A nanobody against a VRR-NUC domain containing protein

The target, a VRR-NUC domain containing protein: MTPEAKVKLKIHAALKAQGAYAVNYIGGIHATNGTPDILACFEGRFVGIEAKAGSNKPSDLQLISLRKIHEADGIALVINETNLDLVRDLKRCQSNYRLFIRPPKADDGAGEEPLKKRPAKAGSLRKEETTQLG

The starting nanobody, numbered sequentially along its chain: QVQLQESGGGSVQPGGSLTLSCAASGYTLSILIMGWFRQAPGKENEGVAAIDVVKGRTTYADSVKGRFTISRDNAKDTVYLRMNSLKPEDTAIYYCASITIYNIGLNGDLYWGQGTQVTVSS

Predicted complex (target, then binder):
């Protein structure tokens, strides 16, 4: 089983555990290019998930499709081994621009302190720490 | 993977205007949201404005609503913060930040710029 197929199996398990309906998208000769690997319905929302292994990245067509899902208020994700937790709690995949302005209150319980965390001071992104984020 | 570069900071008198820019580079198709934070001396970091660069929807902190406008130029992968009617309390280092399709919903996973100083004083 390929590493990407292992990621897809884990995604399906997480979706099922949350009561989502999910299918693998299998393209044909007339299929739309860039459609996400996994399509789902979660609490009435359209979900598109592109599964990747390791450092592999979506094609531009795949990203464009995911952005169109986001534009339509769907849930669009790229999932690999490092961020599977996003699928394990799909309710947290709300629009995040409110996290920029009004961080969750202390009773949120989910370590919602990124807005209180400064980036490193003026010199920090001159260090090699941004390469770790990419 | 994504790099952010702010520019446009400086000093102005109260009532003045400045426009900040944040140019994104790298894997910019992954970006869904860009926004601005600021930190004044001795104060905690606070969100200022954000824009969903796909949908165009904007949000502002109450303290800047009506005075600041965030906008985007997707052809340049750049967002702007037009700051009007500046007050001494707007003095801060302003940081650009982004959320990508990889980290929507994650704590602490914002990509950050290096900051640009805005000083409002007579």
């Amino acid at each position: 089983m390929t590493p990407e197929a292992k990621v897809k199996l884990k995604i399906h398990a997480a979706l099922k555990a949350q009561g989502a309906y999910a299918v693998n998208y299998i393209g044909g000769i007339h299929a739309t290019n860039g459609t996400p690997d996994i399509l789902a319905c979660f609490e009435g929302r359209f979900v598109g998930i592109e599964a990747k292994a390791g450092s592999n990245k979506p094609s531009d067509l795949q990203l464009i499709s995911l952005r169109k899902i986001h534009e339509a208020d769907g849930i669009a994700l790229v999932i690999n081994e490092t961020n599977l937790d996003l699928v394990r709690d799909l309710k947290r995949c709300q629009s995040n621009y409110r996290l920029f302005i009004r961080p969750p209150k202390a009773d949120d319980g989910a370590g919602e302190e990124p807005l209180k965390k400064r980036p490193a001071k003026a010199g920090s992104l001159r260090k090699e720490e941004t390469t770790q984020l990419g | 993977q994504v790099q952010l570069q702010e520019s446009g900071g400086g000093s102005v008198q109260p009532g003045g205007s400045l426009t900040l820019s944040c140019a994104a580079s790298g894997y910019t198709l992954s970006i869904l949201i860009m926004g601005w934070f600021r930190q004044a001396p001795g104060k905690e970091n606070e969100g200022v404005a954000a824009i969903d660069v796909v949908k165009g929807r904007t949000t502002y902190a109450d303290s800047v609503k009506g005075r600041f406008t965030i906008s985007r130029d997707n052809a340049k992968d750049t967002v702007y913060l037009r700051m009007n009617s500046l007050k001494p309390e707007d003095t801060a280092i302003y940081y650009c930040a982004s959320i990508t399709i990889y980290n929507i919903g994650l704590n602490g996973d914002l990509y950050w710029g290096q900051g640009t100083q805005v000083t409002v004083s007579s």

All structures and outcomes here are computed, so each verdict reflects a prediction and not an experiment.

Round 1. The binder's valine 54 goes to asparagine and isoleucine 99 to threonine. Val54, in CDR2, packs against the target's Arg67, His70 and Glu71, and Ile99, in CDR3, against its Phe100. With these mutations, predicted binding suffers. Thr99 keeps its partner, but Asn54 contacts only Glu71, through packing and a hydrogen bond. The pose shifts and the binder's Lys55 loses its salt bridge to target Asp73, losses the new bonding apparently cannot repay.

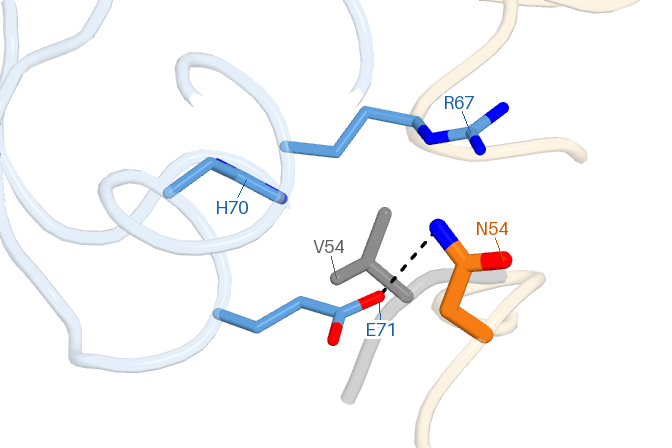
Valine 54 to asparagine near target Arg67, His70 and Glu71, with the old side chain gray, the new one orange and target residues blue. Only one of the repeated predictions is pictured each time, with dashes for its possible hydrogen bonds; some don't hold up in repeat predictions, and the text doesn't count them.

Round 2. Leucine 29 goes to isoleucine, glycine 35 to tyrosine and threonine 59 to serine. In CDR1, Leu29 lies against the target's Asp60 and Leu63, and Gly35 grazes its Phe100; Thr59 meets target Ile101. Introduced into this binder, the trio is a predicted setback. Ile29 moves to target Ile64, Tyr35 reaches Arg98 and Ile101, and Ser59 meets Leu99. The bulky tyrosine may displace the binder, whose Ala50 leaves Phe100.

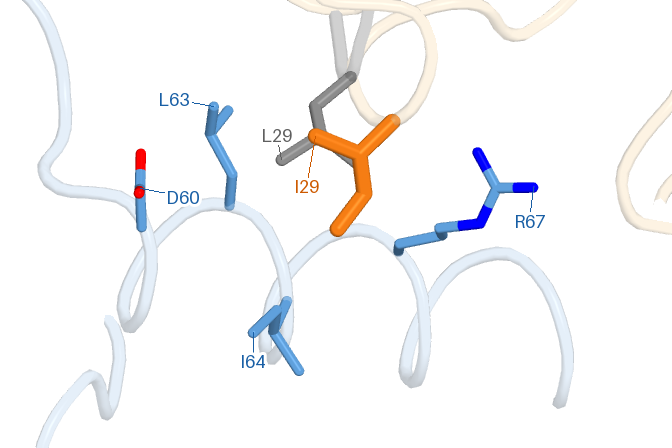
Leucine 29 to isoleucine, with target Asp60, Leu63, Ile64 and Arg67.

Round 3. Glycine 35 goes to leucine, isoleucine 99 to threonine and isoleucine 101 to tryptophan. The first two sit by the target's Phe100, while the binder's Ile101 packs against Leu66, Ala76, Leu77 and Val78. The computed verdict is neutral, and the starting design remains the current lead. Leu35 and Thr99 both contact Phe100. Trp101 trades target Leu77 and Val78 for the helical Leu63, Arg67 and His70, perhaps an even exchange.

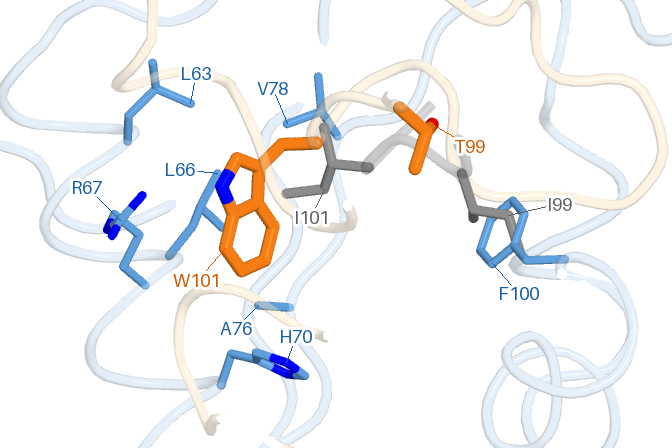
Isoleucine 101 to tryptophan and isoleucine 99 to threonine, with target Leu63, Leu66, Arg67, His70 and Phe100.

Round 4. Isoleucine 33 goes to histidine, valine 54 to tyrosine and glycine 105 to histidine. Ile33 touches the target's Asn96, Tyr97 and Phe100, Val54 its Arg67, His70 and Glu71, and Gly105 skims Arg92 and Asn96. So altered, the binder likely ranks below the current lead. His33 hydrogen-bonds to target His70 and Tyr54 to Arg67, while His105 meets Leu77 and Cys93. The larger rings may force the accompanying shift, which breaks the bonds to target Asp73 and Asn83.

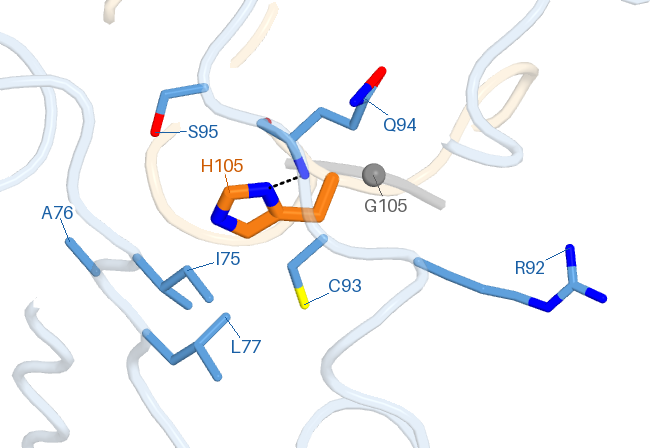
Glycine 105 to histidine, with target Leu77, Arg92 and Cys93.

Round 5. Methionine 34 goes to arginine and tyrosine 102 to lysine. Met34 hardly reaches the target's Phe100; Tyr102 rests on its Val78 and makes a backbone hydrogen bond to Asn83. Predicted binding is essentially unaffected. Arg34 stays marginal, and Lys102 keeps the backbone bond while exchanging Val78 for hydrogen bonds to target Asn80 and Thr82. An aromatic ring seems dispensable here.

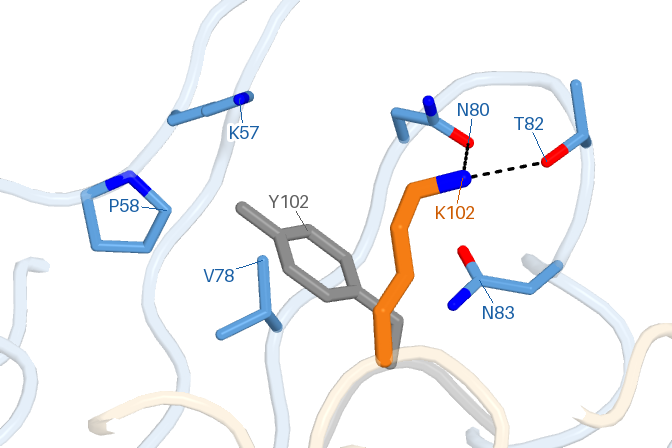
Tyrosine 102 to lysine, with target Val78, Asn80, Thr82 and Asn83.

Round 6. Leucine 29 goes to aspartate and aspartate 52 to leucine. Besides touching the target's Asp60 and Leu63, Leu29 bonds through its backbone to Arg67; Asp52 hydrogen-bonds to target His70. The pair is a severe setback for predicted binding. No reliable pose emerges, so the new contacts are unknown. A carboxylate near Asp60 could be repelled, and leucine's side chain cannot hydrogen-bond to His70.

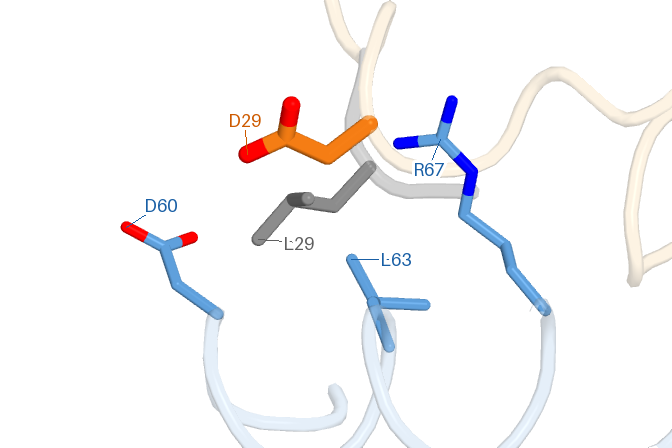
Leucine 29 to aspartate, with target Asp60, Leu63 and Arg67.

Round 7. Leucine 29 goes to serine and tyrosine 102 to threonine, replacing residues that engage the target's Asp60, Leu63 and Arg67, and its Val78 and Asn83, respectively. The computed verdict is a loss. Ser29 retains only the backbone bond to Arg67, and Thr102 moves to target Pro58, giving up Asn83. Both side chains are probably too small to preserve the original packing.

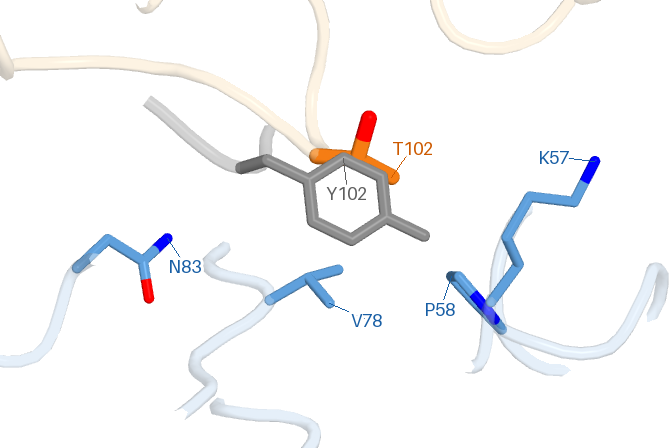
Tyrosine 102 to threonine, with target Pro58, Val78 and Asn83.

Round 8. Arginine 57 goes to leucine and isoleucine 99 to phenylalanine. Arg57, in CDR2, packs and hydrogen-bonds with the target's Tyr97, and Ile99 touches its Phe100. This binder likely ranks alongside the current lead. Leu57 finds no lasting partner, Phe99 moves to target Leu99, and framework Trp112 gains target Lys117. Either the old contacts matter little or the new ones compensate.

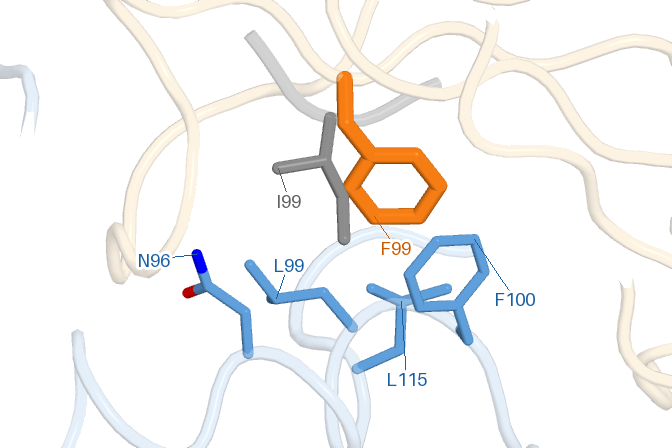
Isoleucine 99 to phenylalanine, with target Asn96, Leu99, Phe100 and Leu115.

Round 9. Arginine 57 goes to threonine, isoleucine 99 to valine and leucine 106 to arginine. The old residues contact the target's Tyr97, Phe100 and Leu86, respectively. Predicted binding improves, and all three mutations pass into the new current lead. Thr57 and Val99 keep their partners with smaller side chains, while Arg106 in CDR3 forms a salt bridge to target Asp85. That charge pairing is a plausible source of the gain, though it is not tested alone.

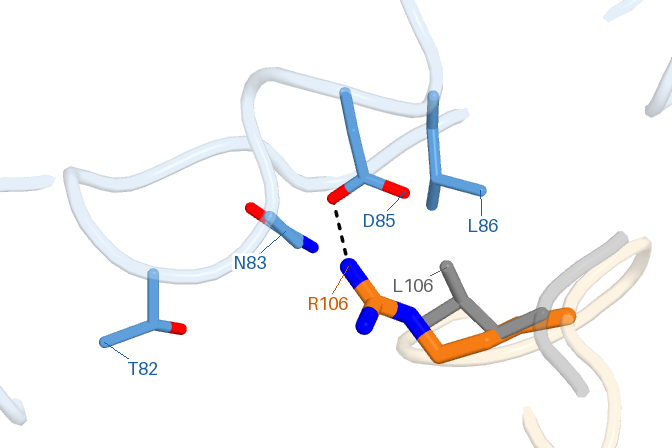
Leucine 106 to arginine, with target Asp85 and Leu86.

Round 10. Isoleucine 101 goes to proline and asparagine 107 to leucine. The binder's Ile101 now contacts target Leu66, Ala76 and Val78, while Asn107 brushes Glu113 and Lys116. Introduced together, they are a predicted improvement, and both join the current lead. Pro101 packs against target Leu66, Leu77 and Val78, with a backbone-to-backbone hydrogen bond to Val78, and Leu107 finds target Leu99. Proline may hold CDR3 in a shape suited to the strand while leucine buries more nonpolar surface.

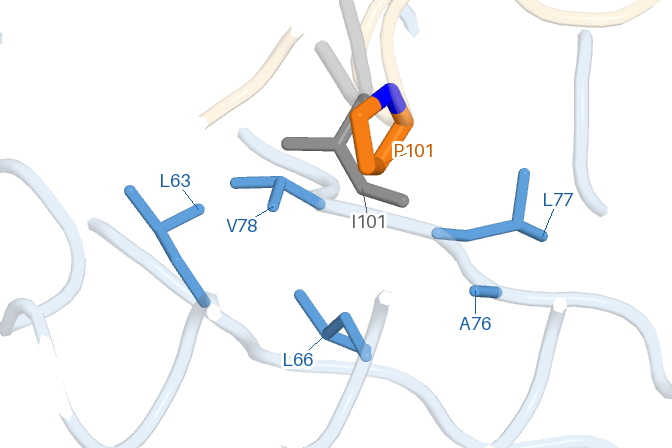
Isoleucine 101 to proline, with target Leu66, Ala76, Leu77 and Val78.

Round 11. Leucine 29 goes to tyrosine and aspartate 52 to threonine. Leu29 lies against the target's Asp60, Leu63 and Arg67, and Asp52 packs and hydrogen-bonds with its His70. The computed verdict is a heavy loss. Tyr29 keeps the backbone bond to Arg67 but packs on Ile64 in its place. Thr52 bonds to target Glu71 instead of His70, and the binder's Val54 also leaves His70. Releasing this histidine may be the main cost.

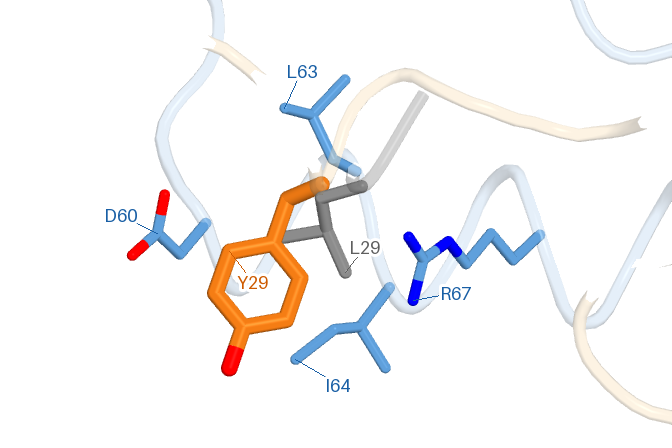
Leucine 29 to tyrosine, with target Asp60, Leu63, Ile64 and Arg67.

Round 12. Leucine 29 goes to isoleucine and isoleucine 33 to leucine. Leu29 touches the target's Asp60, Leu63 and Arg67, and Ile33 its Tyr97 and Phe100. With these swaps, the binder likely falls below the current lead. Ile29 loses its packing against Arg67, and Leu33 exchanges Phe100 for target Asn96. Since size and polarity are conserved, side-chain branching appears to matter at one or both sites.

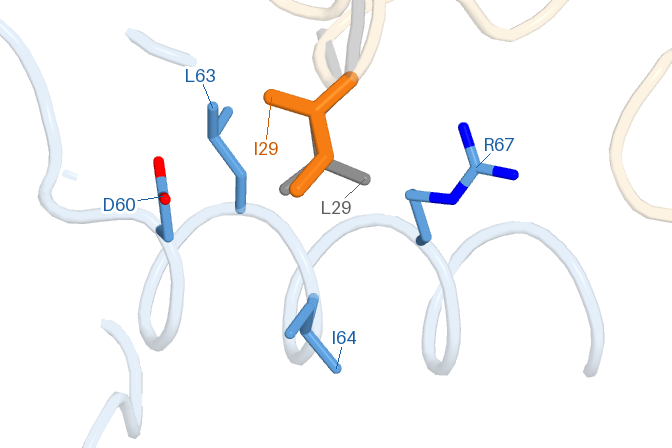
Leucine 29 to isoleucine, with target Asp60, Leu63, Ile64 and Arg67.

Round 13. Serine 30 goes to aspartate, glycine 105 to tyrosine and aspartate 109 to glutamate. Ser30 touches the target's Leu63, Gly105 makes a backbone hydrogen bond to its Asn96, and Asp109 has no regular partner. Predicted binding suffers badly. Asp30 stays on Leu63, Glu109 remains unengaged, and Tyr105 meets target Arg92 but loses the backbone bond. The loop may need glycine's flexibility, and a charge against Leu63 may add to the penalty.

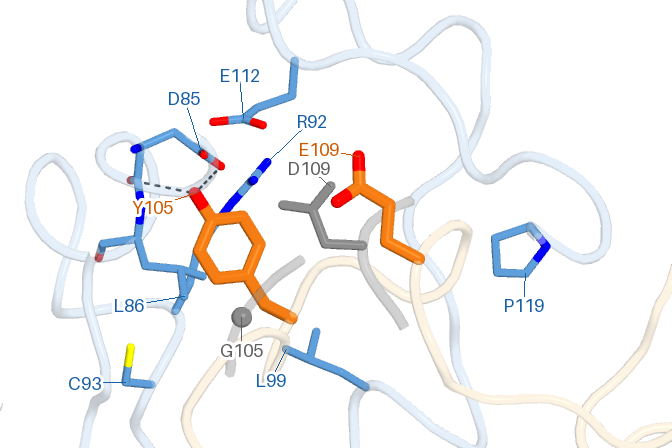
Glycine 105 to tyrosine and aspartate 109 to glutamate, with target Asp85, Arg92, Cys93 and Glu112.

Round 14. Isoleucine 51 goes to tyrosine, glycine 108 to asparagine and aspartate 109 to serine. None of the old residues holds a consistent target contact. The set is a neutral change for predicted binding, and is not kept. Tyr51 stays out of the interface, Asn108 makes only glancing contacts, and Ser109 hydrogen-bonds to target Glu129. That bond, near the end of the target chain, probably contributes little.

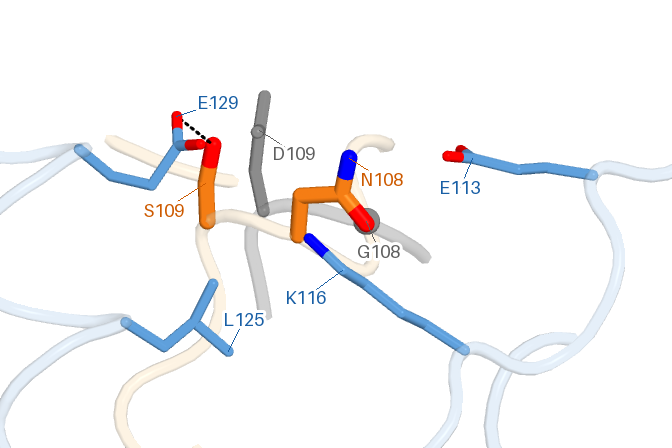
Glycine 108 to asparagine and aspartate 109 to serine, with target Glu113, Leu125 and Glu129.

Round 15. Serine 30 goes to alanine, proline 101 to glutamate and leucine 107 to isoleucine. Ser30 meets the target's Leu63, Pro101 its Leu66, Leu77 and Val78, and Leu107 its Leu99. The computed verdict is a large loss. Ala30 keeps its contact, but Glu101 scarcely reaches the target, Ile107 disengages, and the backbone bonds to Val78 and Asn83 disappear. A carboxylate is presumably ill suited to this hydrophobic patch.

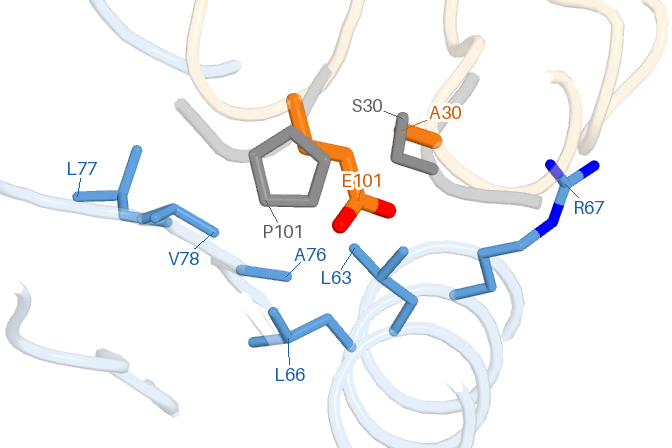
Proline 101 to glutamate and serine 30 to alanine, with target Leu63, Leu66, Leu77 and Val78.

Round 16. Isoleucine 51 goes to proline and glycine 108 to threonine, at positions without stable target contacts. This binder likely ranks far below the current lead. Neither new residue engages the target, yet the pose changes, Asp52 loses its bond to target His70, and Leu29 and Val54 slip off Arg67. Since both positions tolerate other residues in round 14, proline may specifically distort the backbone leading into CDR2.

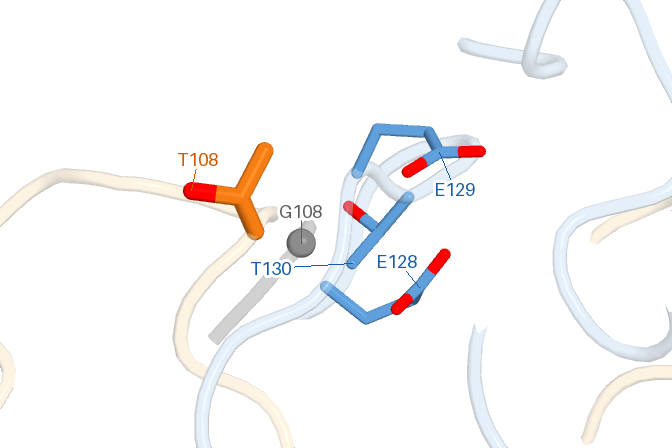
Glycine 108 to threonine, with the old binder laid onto the new pose near target Glu128, Glu129 and Thr130.

Round 17. Threonine 57 goes to arginine, proline 101 to isoleucine and leucine 107 to aspartate. Thr57 now hydrogen-bonds to the target's Tyr97, Pro101 lies along its Leu66, Leu77 and Val78, and Leu107 touches its Leu99. Predicted binding declines. Arg57 merely packs against Tyr97, Asp107 has no partner, and the binder's Ile101 trades Leu77 for Ala76. The backbone bonds to Val78 and Asn83 are lost, suggesting a less securely seated CDR3.

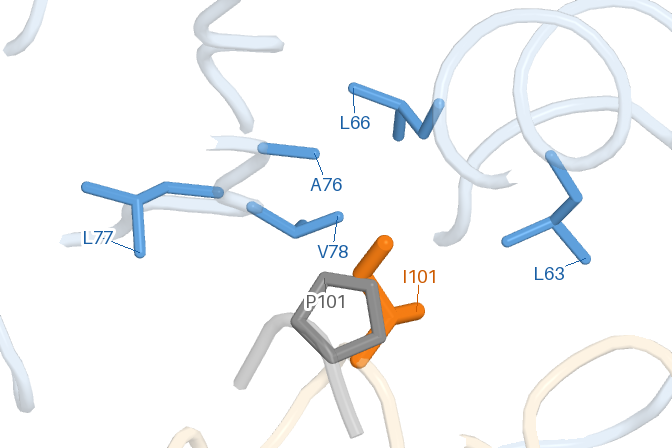
Proline 101 to isoleucine, with target Leu66, Ala76, Leu77 and Val78.

Round 18. Valine 99 goes to isoleucine, proline 101 to isoleucine and arginine 106 to proline. Val99 touches the target's Phe100, Pro101 its Leu66, Leu77 and Val78, and Arg106 its Asp85 and Leu86. Together they are a major predicted setback. Ile99 keeps Phe100, but Ile101 lacks the Val78 backbone bond, and Pro106 turns to target Arg92 and Leu99. Losing the Asp85 salt bridge while stiffening the loop at a different point plausibly explains the drop.

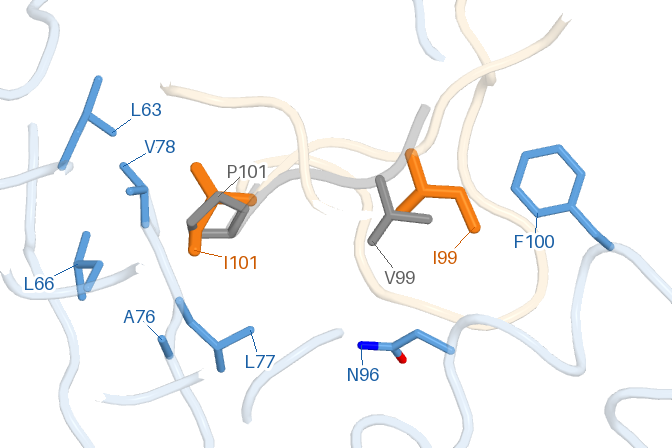
Proline 101 to isoleucine and valine 99 to isoleucine, with target Leu66, Leu77, Val78 and Phe100.

The best design is that of round 10, predicted to bind far better than the start. It carries Thr57, Val99, Pro101, Arg106 and Leu107, and its interface is modelled with confidence.

The final sequence: QVQLQESGGGSVQPGGSLTLSCAASGYTLSILIMGWFRQAPGKENEGVAAIDVVKGTTTYADSVKGRFTISRDNAKDTVYLRMNSLKPEDTAIYYCASVTPYNIGRLGDLYWGQGTQVTVSS

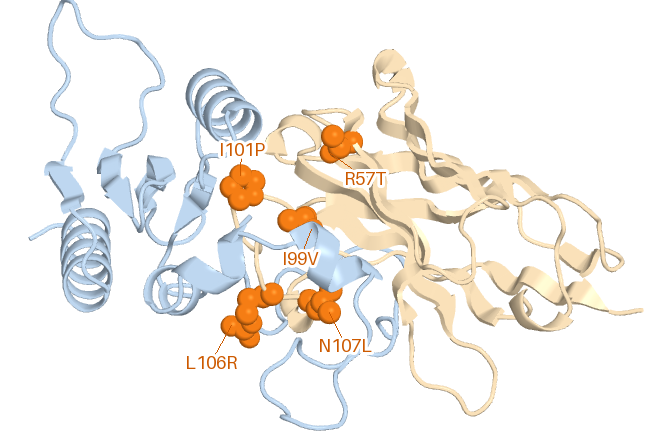
The whole final complex, with the target pale blue, the binder pale orange and side chains that differ from the start as orange spheres.

The predictions favor a binder that holds three regions of this target, although every round combines mutations and individual preferences remain inferences. Along the helical stretch from Asp60 to Glu71, they favor leucine at binder position 29, aspartate at 52 for His70 and a compact nonpolar valine at 54, with Lys55 pairing with nearby Asp73. Around the target's Tyr97, Leu99 and Phe100, they favor Ile33, Thr57, Val99 and Leu107, supported by framework Phe37, though positions 57 and 99 show some tolerance. From the target's Val78 strand to Asp85, they favor a nonpolar residue at 101, preferably proline, a backbone bond from 102 to Asn83 and a positive charge at 106. Glycine at 105 preserves the nearby bond to target Asn96.

The predictions argue against acidic residues at binder positions 29, 101 and 107, bulk at 54 and 105, and proline at 51 or 106. They also give little reward for new hydrogen bonds that lie at the margin of the interface or displace established packing.